# A Nanobody on a Bacterial RelE/ParE Family Toxin, Change by Change

We began with the surface that the binder covered. The target was a bacterial toxin of the RelE/ParE family, the toxin half of a toxin-antitoxin pair. The contacted face combined greasy patches with positive charge. Its helices offered Arg11, Arg23, Leu26 and Leu30, its strands Arg3, Ala4, Val6, Val66, Ile76 and Tyr78, and its loops Gln48, Leu49, Leu73 and Pro74.

Target sequence: MLRASVSNSARRFVESREPKHRRQILNKILSLCQNPTPADSQPLKGTQLGERRATVGEYRIIYWVVQSEEEGLPDILYVGGIGKRNDDEVYRRFAR

The binder was a nanobody, numbered here sequentially along its chain.

Starting binder sequence: QVQLQESGGGLVQAGGSLRLSCAASGSISDFFTLDWDRQAPGKQRELVATIFSDDVTNYADSVKGRFTISRDNAKNTVYLQMNSLKPEDTAVYYCNAKEVVSPRSLEYYWGQGTQVTVSS

This is the structural model for those sequences.
Amino acid sequence: MLRASVSNSARRFVESREPKHRRQILNKILSLCQNPTPADSQPLKGTQLGERRATVGEYRIIYWVVQSEEEGLPDILYVGGIGKRNDDEVYRRFAR
Amino acid sequence: QVQLQESGGGLVQAGGSLRLSCAASGSISDFFTLDWDRQAPGKQRELVATIFSDDVTNYADSVKGRFTISRDNAKNTVYLQMNSLKPEDTAVYYCNAKEVVSPRSLEYYWGQGTQVTVSS
């Protein structure tokens, strides 16, 4: 199982959600730690880190795996961005 | 840099309880996740528990229902309540945090560890 970390912007987004939606997003992140390539996840085009997107309710999560530099330590599921599904701003930050 | 220090370990009989504490020199609210790990002699370090928020936590299967992770941001402390302890829970317990320093790399912050010994 991967360990989770998030960007400052993703953290601020999650912390600004109402409690029910915050729990939905956090539980999705936990499930991605157990399986980072579920059926509802797709790779992002035009990106260099192996970025993927996944959906939870009205939200979309942009994430990738950061490989541990130390042997014996697990890799990290890194959440680079979270936004509403209809908001292209999240994609623009990563489609470079 | 944050420094982490564990305490609360010791010798306990099987079936007993211990509460571990991890004190931070900086604000633990700066970290999205905080973890407890353990390492028994000759074994690999394993993730025991993760806390995202007070109501979103995760546990290794071997400790589910017996261990509870919590945090107190005002005291800059993370706790691990360990109940119904078994000899196989014997290990050095570490708290940790991590920070991604670039899109491809991260830095772990570990404490020194606290020994838990469970006798049969």

Everything that follows, structures and outcomes alike, was computed by a structure prediction model; none of it has been tested at the bench.

In the starting model, CDR1 placed Phe32 against the target's Val6 and Leu26, while Asp35 and the framework residue Asp37 formed salt bridges with Arg3. CDR2 set Phe52 on Ala4 and Leu30, and paired Asp55 with Arg23. CDR3 reached across the strands and loops with Lys98, Val100, Pro103, Arg104, Leu106 and Tyr108. This design was our first baseline.

## Round 1: Tyr108Phe

The change Tyr108Phe, in CDR3, was predicted to destabilize the complex severely, so the baseline stayed. Tyr108 had packed on the target's Leu73, and its side chain had hydrogen-bonded to the backbone of Pro74. The model of the variant was too uncertain for its new contacts to be read. Phenylalanine keeps the ring but lacks the hydroxyl, so the loss of that hydrogen bond probably mattered.

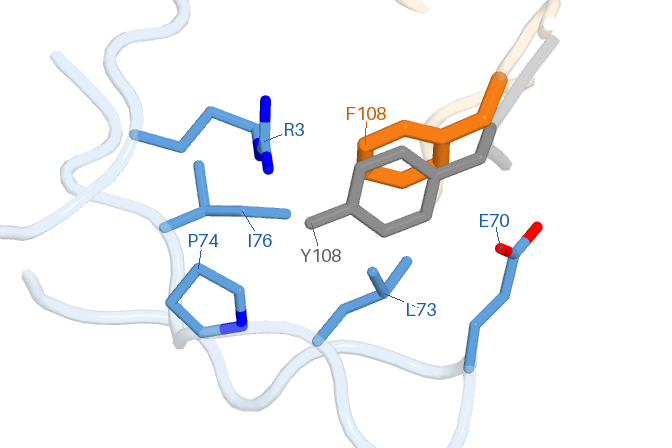
Tyr108Phe, with the old side chain in gray, the new one in orange, and target residues including Arg3, Leu73, Pro74 and Ile76 in blue. Dashes in these pictures mark polar contacts in a single prediction; only those that persist from model to model count as bonds in the text.

## Round 2: Phe32Asn

With Phe32Asn, in CDR1, the binder was predicted to bind far more weakly, and the baseline was kept. Phe32 had rested on the target's Val6 and Leu26. No reliable arrangement emerged for Asn32. A likely reason is that a small, polar side chain was a poor substitute for a large, greasy one beside these two residues.

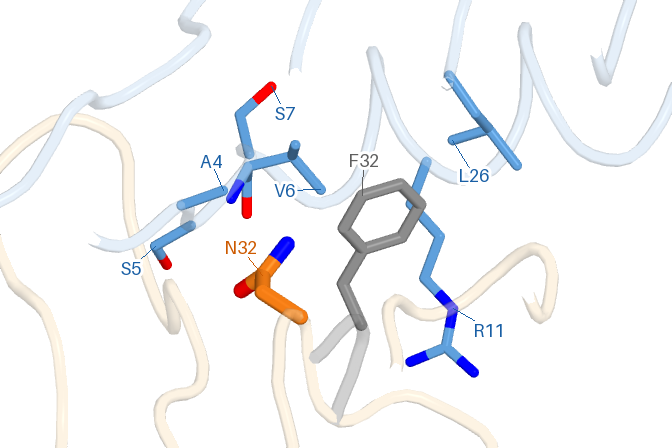
Phe32Asn, with the variant laid onto the earlier design's pose, near target residues Val6, Arg11 and Leu26.

## Round 3: Phe32Tyr and Asp55Glu

Phe32Tyr in CDR1 and Asp55Glu in CDR2 were made together, and the pair was predicted to destabilize the complex severely. The baseline stood. Before the changes, Phe32 had packed on the target's Val6 and Leu26, and Asp55 had held a salt bridge with Arg23. Both replacements were conservative: one kept the aromatic ring, the other the negative charge. The variant's pose was too uncertain to interpret, so the contacts did not explain the result or show which change was responsible.

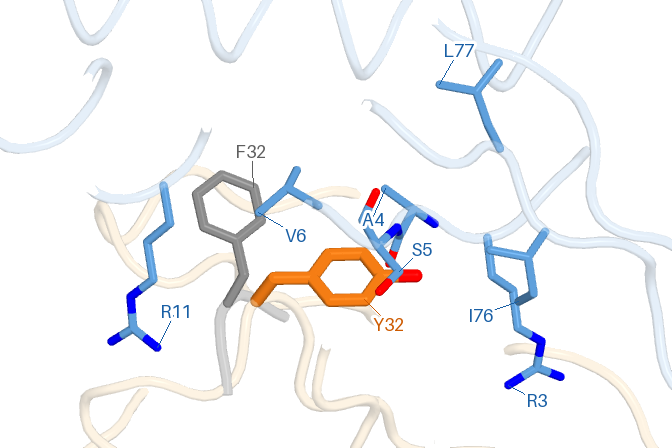
Phe32Tyr, with the variant laid onto the earlier design's pose, near target residues Ala4, Val6 and Arg11.

## Round 4: Asp30Gly, Val56Ile and Ser105Leu

This round joined Asp30Gly in CDR1, Val56Ile in CDR2 and Ser105Leu in CDR3. The trio was predicted to bind more weakly, and none of it was carried forward. Gly30 kept the backbone hydrogen bond to the target's Arg11, and Ile56 still packed on Arg23 and Leu26. Residue 105 had only grazed Val66 and Glu69; as leucine it grazed Glu69 alone. Elsewhere, the binder's Pro103 lost its packing on Leu49. That loss may have contributed, but the round could not assign blame to any one change.

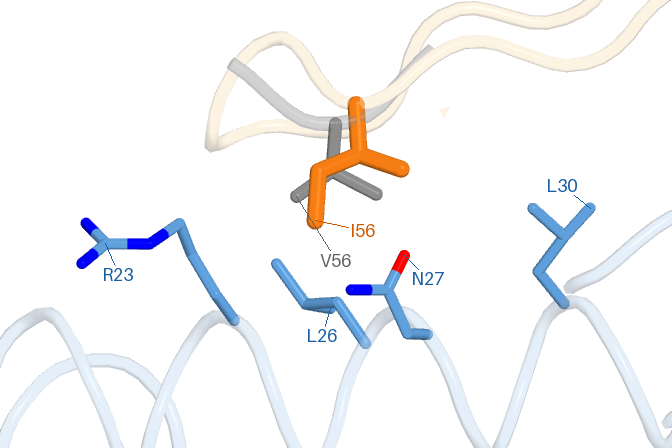
Val56Ile, with target residues Arg23, Leu26, Asn27 and Leu30.

## Round 5: Thr57Ile

Thr57Ile, in CDR2, was predicted to destabilize the complex severely, leaving the baseline in place. Thr57 had made only a glancing contact with the target's Leu30, and the position of Ile57 could not be modelled with confidence. With so little contact to lose, the interface offered no explanation for so large an effect.

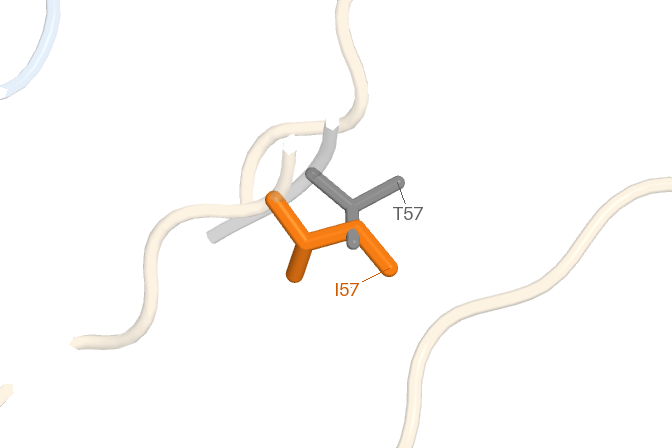
Thr57Ile, where no target residue lies close enough to be drawn.

## Round 6: Phe52Leu and Ser105Lys

Phe52Leu in CDR2 came with Ser105Lys in CDR3, and together they were predicted to stabilize the complex. Both were carried forward into a new baseline. Phe52 had packed on the target's Ala4 and Leu30; Leu52 packed on Leu26 and Leu30. Lys105, like the serine before it, only skimmed Val66 and Glu69. The neighboring Val56 also gained packing on Asn27. Leucine may have suited this greasy stretch of helix, though the two changes were not separated.

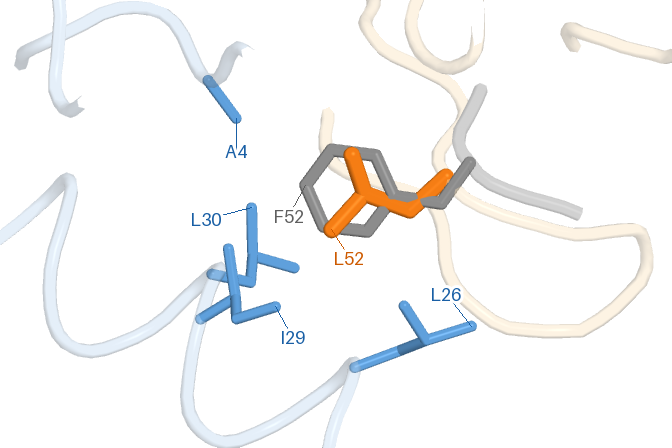
Phe52Leu, with target residues Ala4, Leu26, Ile29 and Leu30.

## Round 7: Ser29Asp

Ser29Asp, in CDR1, was predicted to leave binding essentially unchanged, and the baseline was retained. Before and after, residue 29 made a backbone hydrogen bond to the target's Arg11. Because the binder's backbone supplied that contact, the identity of the side chain probably mattered little. The added negative charge brought no new contact with Arg11.

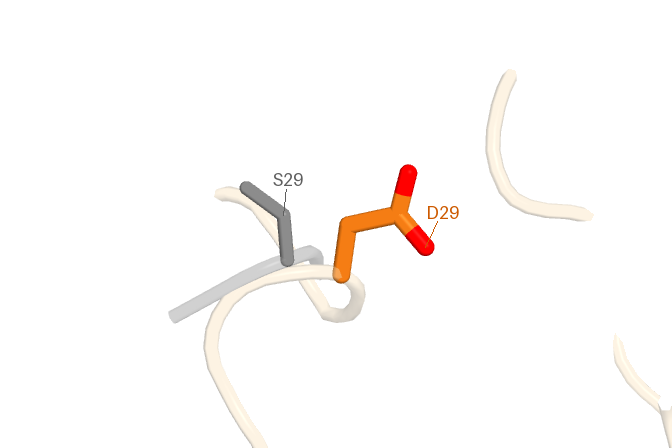
Ser29Asp, with the old binder laid onto the new pose and no target residue close enough to be drawn.

## Round 8: Phe32His, Asp55Gly and Lys98Gly

Here Phe32His, Asp55Gly and Lys98Gly were combined, across all three CDRs. The combination was predicted to bind far more weakly, so the baseline did not move. Phe32 had packed on the target's Val6 and Leu26, Asp55 had paired with Arg23, and Lys98 had lain against Arg3 and Ile76. No trustworthy contacts could be read for the replacements. Glycine has no side chain with which to replace such contacts, which may have been part of the problem, but the three effects remained entangled.

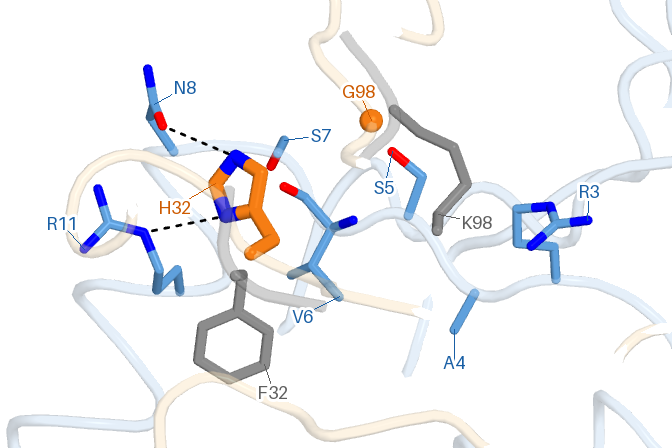
Phe32His and Lys98Gly, with target residues including Arg3, Ala4, Val6 and Arg11.

## Round 9: Leu52Phe, Asp55Phe and Tyr108Phe

Leu52Phe and Asp55Phe in CDR2 were joined by Tyr108Phe in CDR3, and the set was predicted to destabilize the complex severely. The baseline held. Phe52 packed on the target's Ala4, Leu26 and Leu30, so that position remained well occupied. Phe55, however, found no steady partner where Asp55 had formed a salt bridge with Arg23. Phe108 still packed on Pro74 and Ile76, but lost Leu73 and the hydrogen bond to the backbone of Pro74. Val56 also lost Asn27. The missing polar contacts probably contributed, in proportions this round could not reveal.

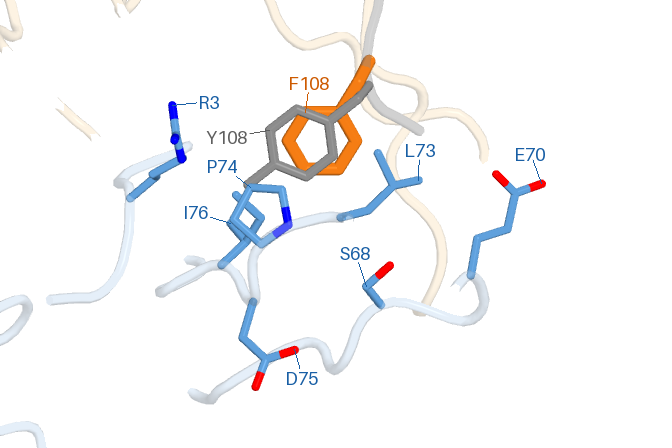
Tyr108Phe, with target residues including Leu73, Pro74, Asp75 and Ile76.

## Round 10: Phe32Tyr

Phe32Tyr, this time alone, was predicted to bind about as tightly as the baseline, which stayed as it was. Tyr32 kept the packing on the target's Val6 and Leu26 and added contact with Arg11. Its preserved aromatic ring probably explained the tolerance. The result also hinted that Asp55Glu had been the costlier partner in Round 3, although the baseline had changed since then.

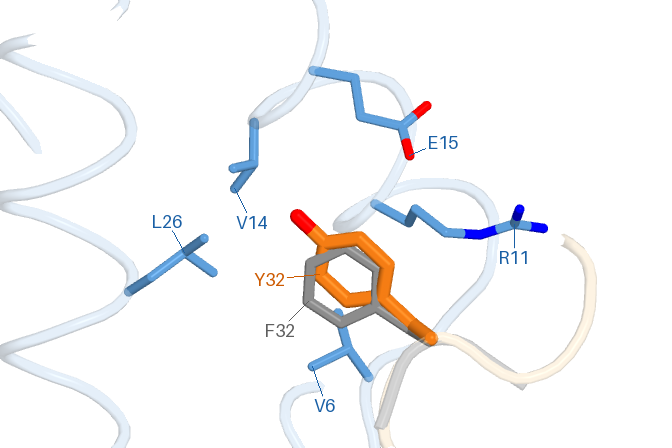
Phe32Tyr, with target residues including Val6, Arg11, Val14 and Leu26.

## Round 11: Lys98Arg

Lys98Arg, in CDR3, was predicted to stabilize the complex and was carried forward. Lys98 had packed on the target's Arg3 and Ile76. Arg98 kept Arg3, despite the two like charges sitting close together, and gave up Ile76. In return, its side chain gained a hydrogen bond to the backbone of Ala4, the likeliest source of the benefit. The binder's Leu106 also picked up packing on Ser5.

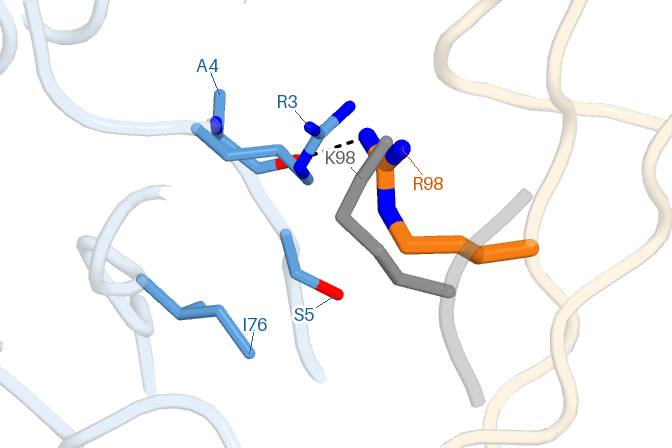
Lys98Arg, with target residues Arg3, Ala4, Ser5 and Ile76.

## Round 12: Phe32Leu, Asp55Ile and Leu106Pro

Phe32Leu, Asp55Ile and Leu106Pro, one in each CDR, were predicted as a group to stabilize the complex by a large margin. All three entered the baseline. Leu32 kept the target's Val6, Arg11 and Leu26 and added Val14. Asp55 had no steady contact in the preceding baseline, whereas Ile55 packed on Arg22, Arg23 and Leu26. Residue 106 exchanged Ser5 and Ile76 for Val66. Elsewhere, Asp30 gained a salt bridge with Arg11, Arg98 packed on Ile76, and Val100 reached Val66. More greasy contact probably helped, but no single change could claim the gain.

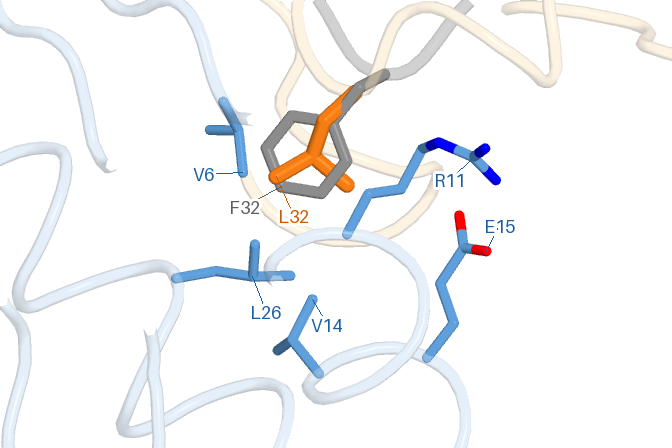
Phe32Leu, with target residues including Val6, Arg11, Val14 and Leu26.

## Round 13: Val56Ser and Lys105Ile

Val56Ser in CDR2 and Lys105Ile in CDR3 were predicted to make binding far weaker, and the baseline was unchanged. Ser56 still touched the target's Leu26 and gained a hydrogen bond to Asn27, while Ile105 packed on Glu69. Gln44 and Asn58 gained contacts too. Against this, Asp30 lost its salt bridge with Arg11, and Leu32 lost Val14 and Leu26. Placing a greasy isoleucine against a charged glutamate may have been unfavorable, but the pair was not separated.

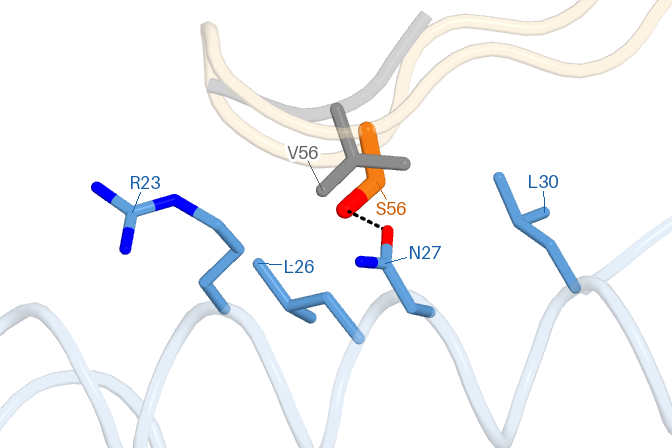
Val56Ser, with target residues Arg23, Leu26, Asn27 and Leu30.

## Round 14: Val100Ala

For Val100Ala, in CDR3, the predicted stability of the complex was about the same, and the baseline stayed. Val100 had packed on the target's Val66, Ile76 and Tyr78; the smaller Ala100 only brushed Tyr78. Pro103 lost both its contacts, with Leu49 and Trp64, and Arg104 lost its hydrogen bond to the backbone of Gln48. Yet Arg104 gained a salt bridge with Glu51 and packing on Trp64, and Arg98 gained Ser5. These new contacts may have offset the losses.

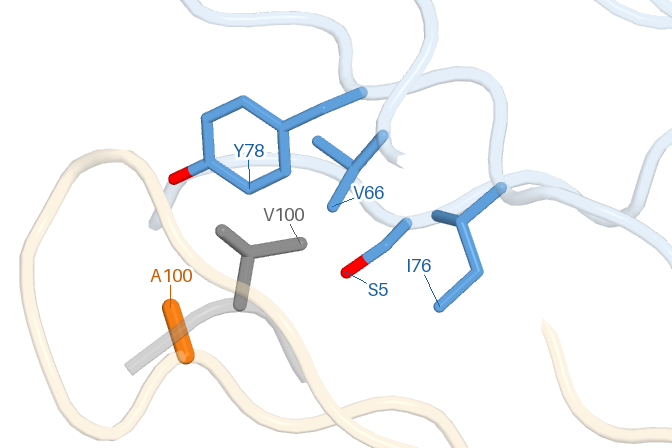
Val100Ala, with target residues Ser5, Val66, Ile76 and Tyr78.

## Round 15: Pro103Gln and Tyr108Leu

Pro103Gln and Tyr108Leu, both in CDR3, were together predicted to destabilize the complex severely, so neither was kept. Pro103 had packed on the target's Leu49 and made a backbone hydrogen bond to Trp64; Gln103 made only loose contacts. Leu108 kept Ile76 but lost Arg3, Leu73 and the hydrogen bond to the backbone of Pro74. A few new contacts appeared elsewhere, and others vanished. Leucine has no hydroxyl to replace tyrosine's, a plausible part of the cost.

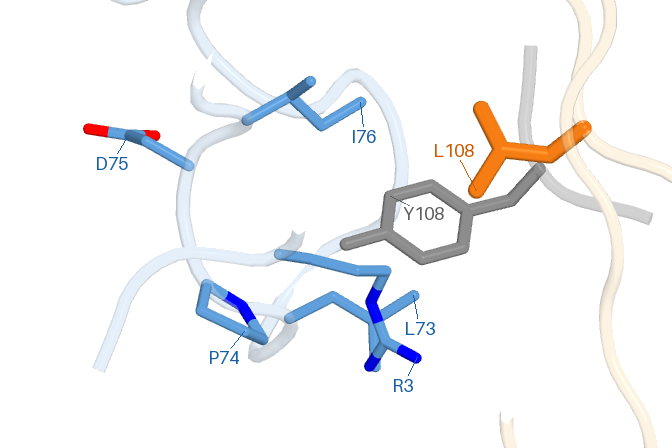
Tyr108Leu, with target residues Arg3, Leu73, Pro74, Asp75 and Ile76.

## Round 16: Leu52Val, Val56Phe and Asn96Ala

Leu52Val and Val56Phe in CDR2, plus Asn96Ala in CDR3, were predicted to bind far more weakly, and the baseline remained. The binder's whole pose shifted. Leu52 had packed on the target's Leu26 and Ile29, but Val52 merely brushed Ala4 and Val6. Phe56 packed on Leu26, Ile29 and Leu30, while Ala96 lost a slight contact with Arg3. Asp30 lost both its links to Arg11, and Leu32 lost Val14. Valine's smaller side chain may have filled position 52 poorly, though the other changes clouded that reading.

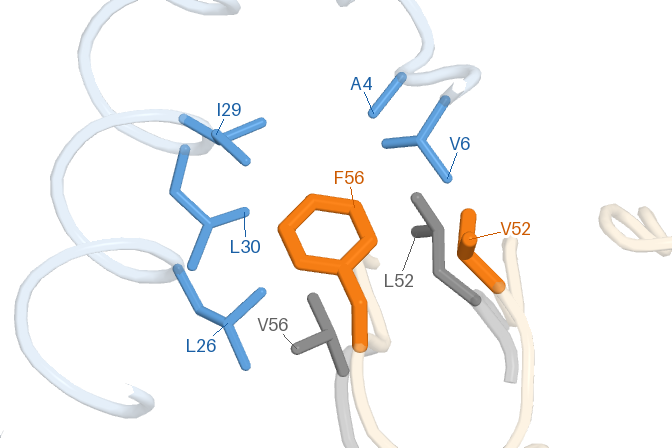
Leu52Val and Val56Phe, with the old binder laid onto the new pose, near target residues Leu26, Ile29 and Leu30.

## Round 17: Thr33Ser

Thr33Ser, in CDR1, was predicted to have almost no effect on binding, and the baseline was kept. Thr33's side chain had hydrogen-bonded to the backbone of the target's Ala4. In the variant that bond was absent, but Ser33 packed on Ala4 instead. Staying in touch with the same residue may have been enough.

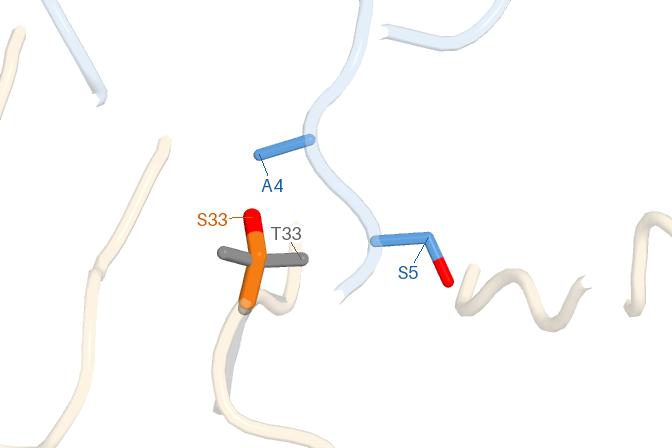
Thr33Ser, with target residues Ala4 and Ser5.

## Round 18: Ser53Ala

Ser53Ala, in CDR2, was also predicted to leave the complex about as stable as before, with no change to the baseline. Ser53 had packed on the target's Leu26, and Ala53 barely reached it. Leu32 lost its contact with Val14 as well. Both side chains at position 53 are small, so there was probably little at stake.

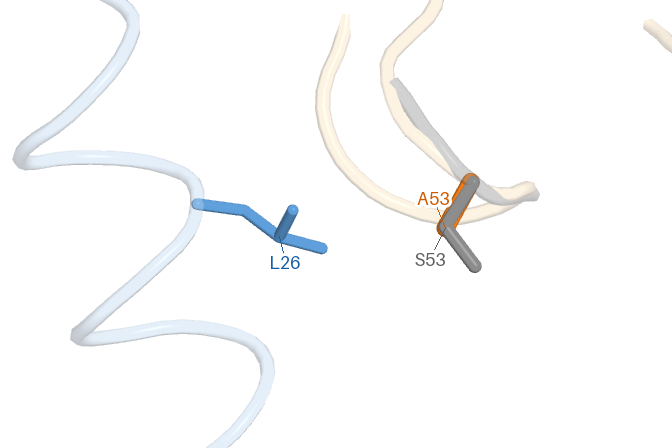
Ser53Ala, with target residue Leu26.

## Round 19: Val56Phe and Arg104Lys

Val56Phe in CDR2 and Arg104Lys in CDR3 were predicted as a pair to bind more weakly, and the baseline stood. Phe56 kept the target's Leu26 and Asn27 and added Leu30. Lys104 still packed on Leu49, but lost the hydrogen bond that Arg104 had made to the backbone of Gln48. Asp54 gained a salt bridge with Arg22 and Pro106 gained Ile76, while Leu32 lost Val14 and Leu52 lost Ile29. The missing Gln48 bond may have counted against the pair.

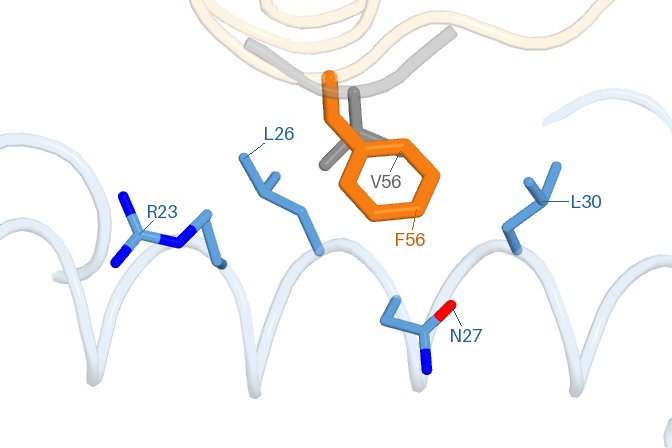
Val56Phe, with target residues Arg23, Leu26, Asn27 and Leu30.

## The final design

The best design overall was therefore the baseline set in Round 12. It carried Phe32Leu, Phe52Leu, Asp55Ile, Lys98Arg, Ser105Lys and Leu106Pro, and was predicted to bind far more tightly than the starting binder.

Final binder sequence: QVQLQESGGGLVQAGGSLRLSCAASGSISDFLTLDWDRQAPGKQRELVATILSDIVTNYADSVKGRFTISRDNAKNTVYLQMNSLKPEDTAVYYCNAREVVSPRKPEYYWGQGTQVTVSS

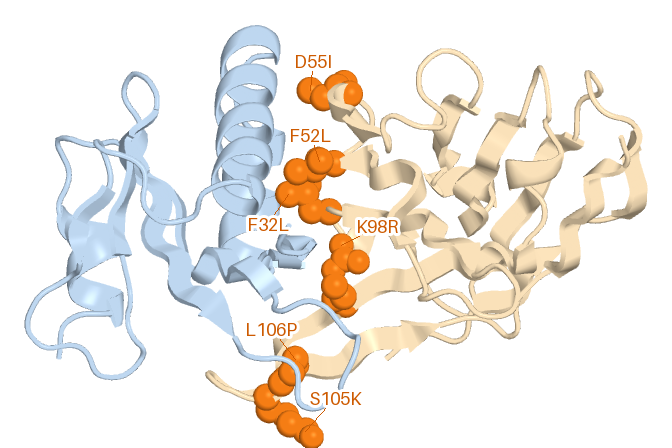
The whole final complex, with the target in pale blue, the binder in pale orange, and the side chains that differ from the start as orange spheres.

## What this target wanted from a binder

The predictions favored greasy side chains over the helix around Leu26. Leucine at 32 and 52 and isoleucine at 55 all belonged to improved designs, though each arrived in company. Position 32 also accepted phenylalanine or tyrosine, while asparagine alone fared badly. Valine at 56 outlasted every combination that replaced it.

Across the strands and loops, polar reach mattered too. Arginine at 98 was the clearest single gain, with its hydrogen bond to the backbone of Ala4. Tyrosine at 108 deserved protection: removing only its hydroxyl was predicted to be very costly, and every combination lacking it did poorly. Keeping Pro103 and Arg104 was the cautious choice, since their replacements were tested only in company. Asp35 and Asp37, never varied, supplied negative charge opposite the target's Arg3.

Some positions were forgiving: 29, 33, 53 and 100 each tolerated the one change tried. The predictions advised against isoleucine at 57, for reasons the contacts did not show, and urged caution about greasy residues at 105, near Glu69, where both attempts came within weaker combinations.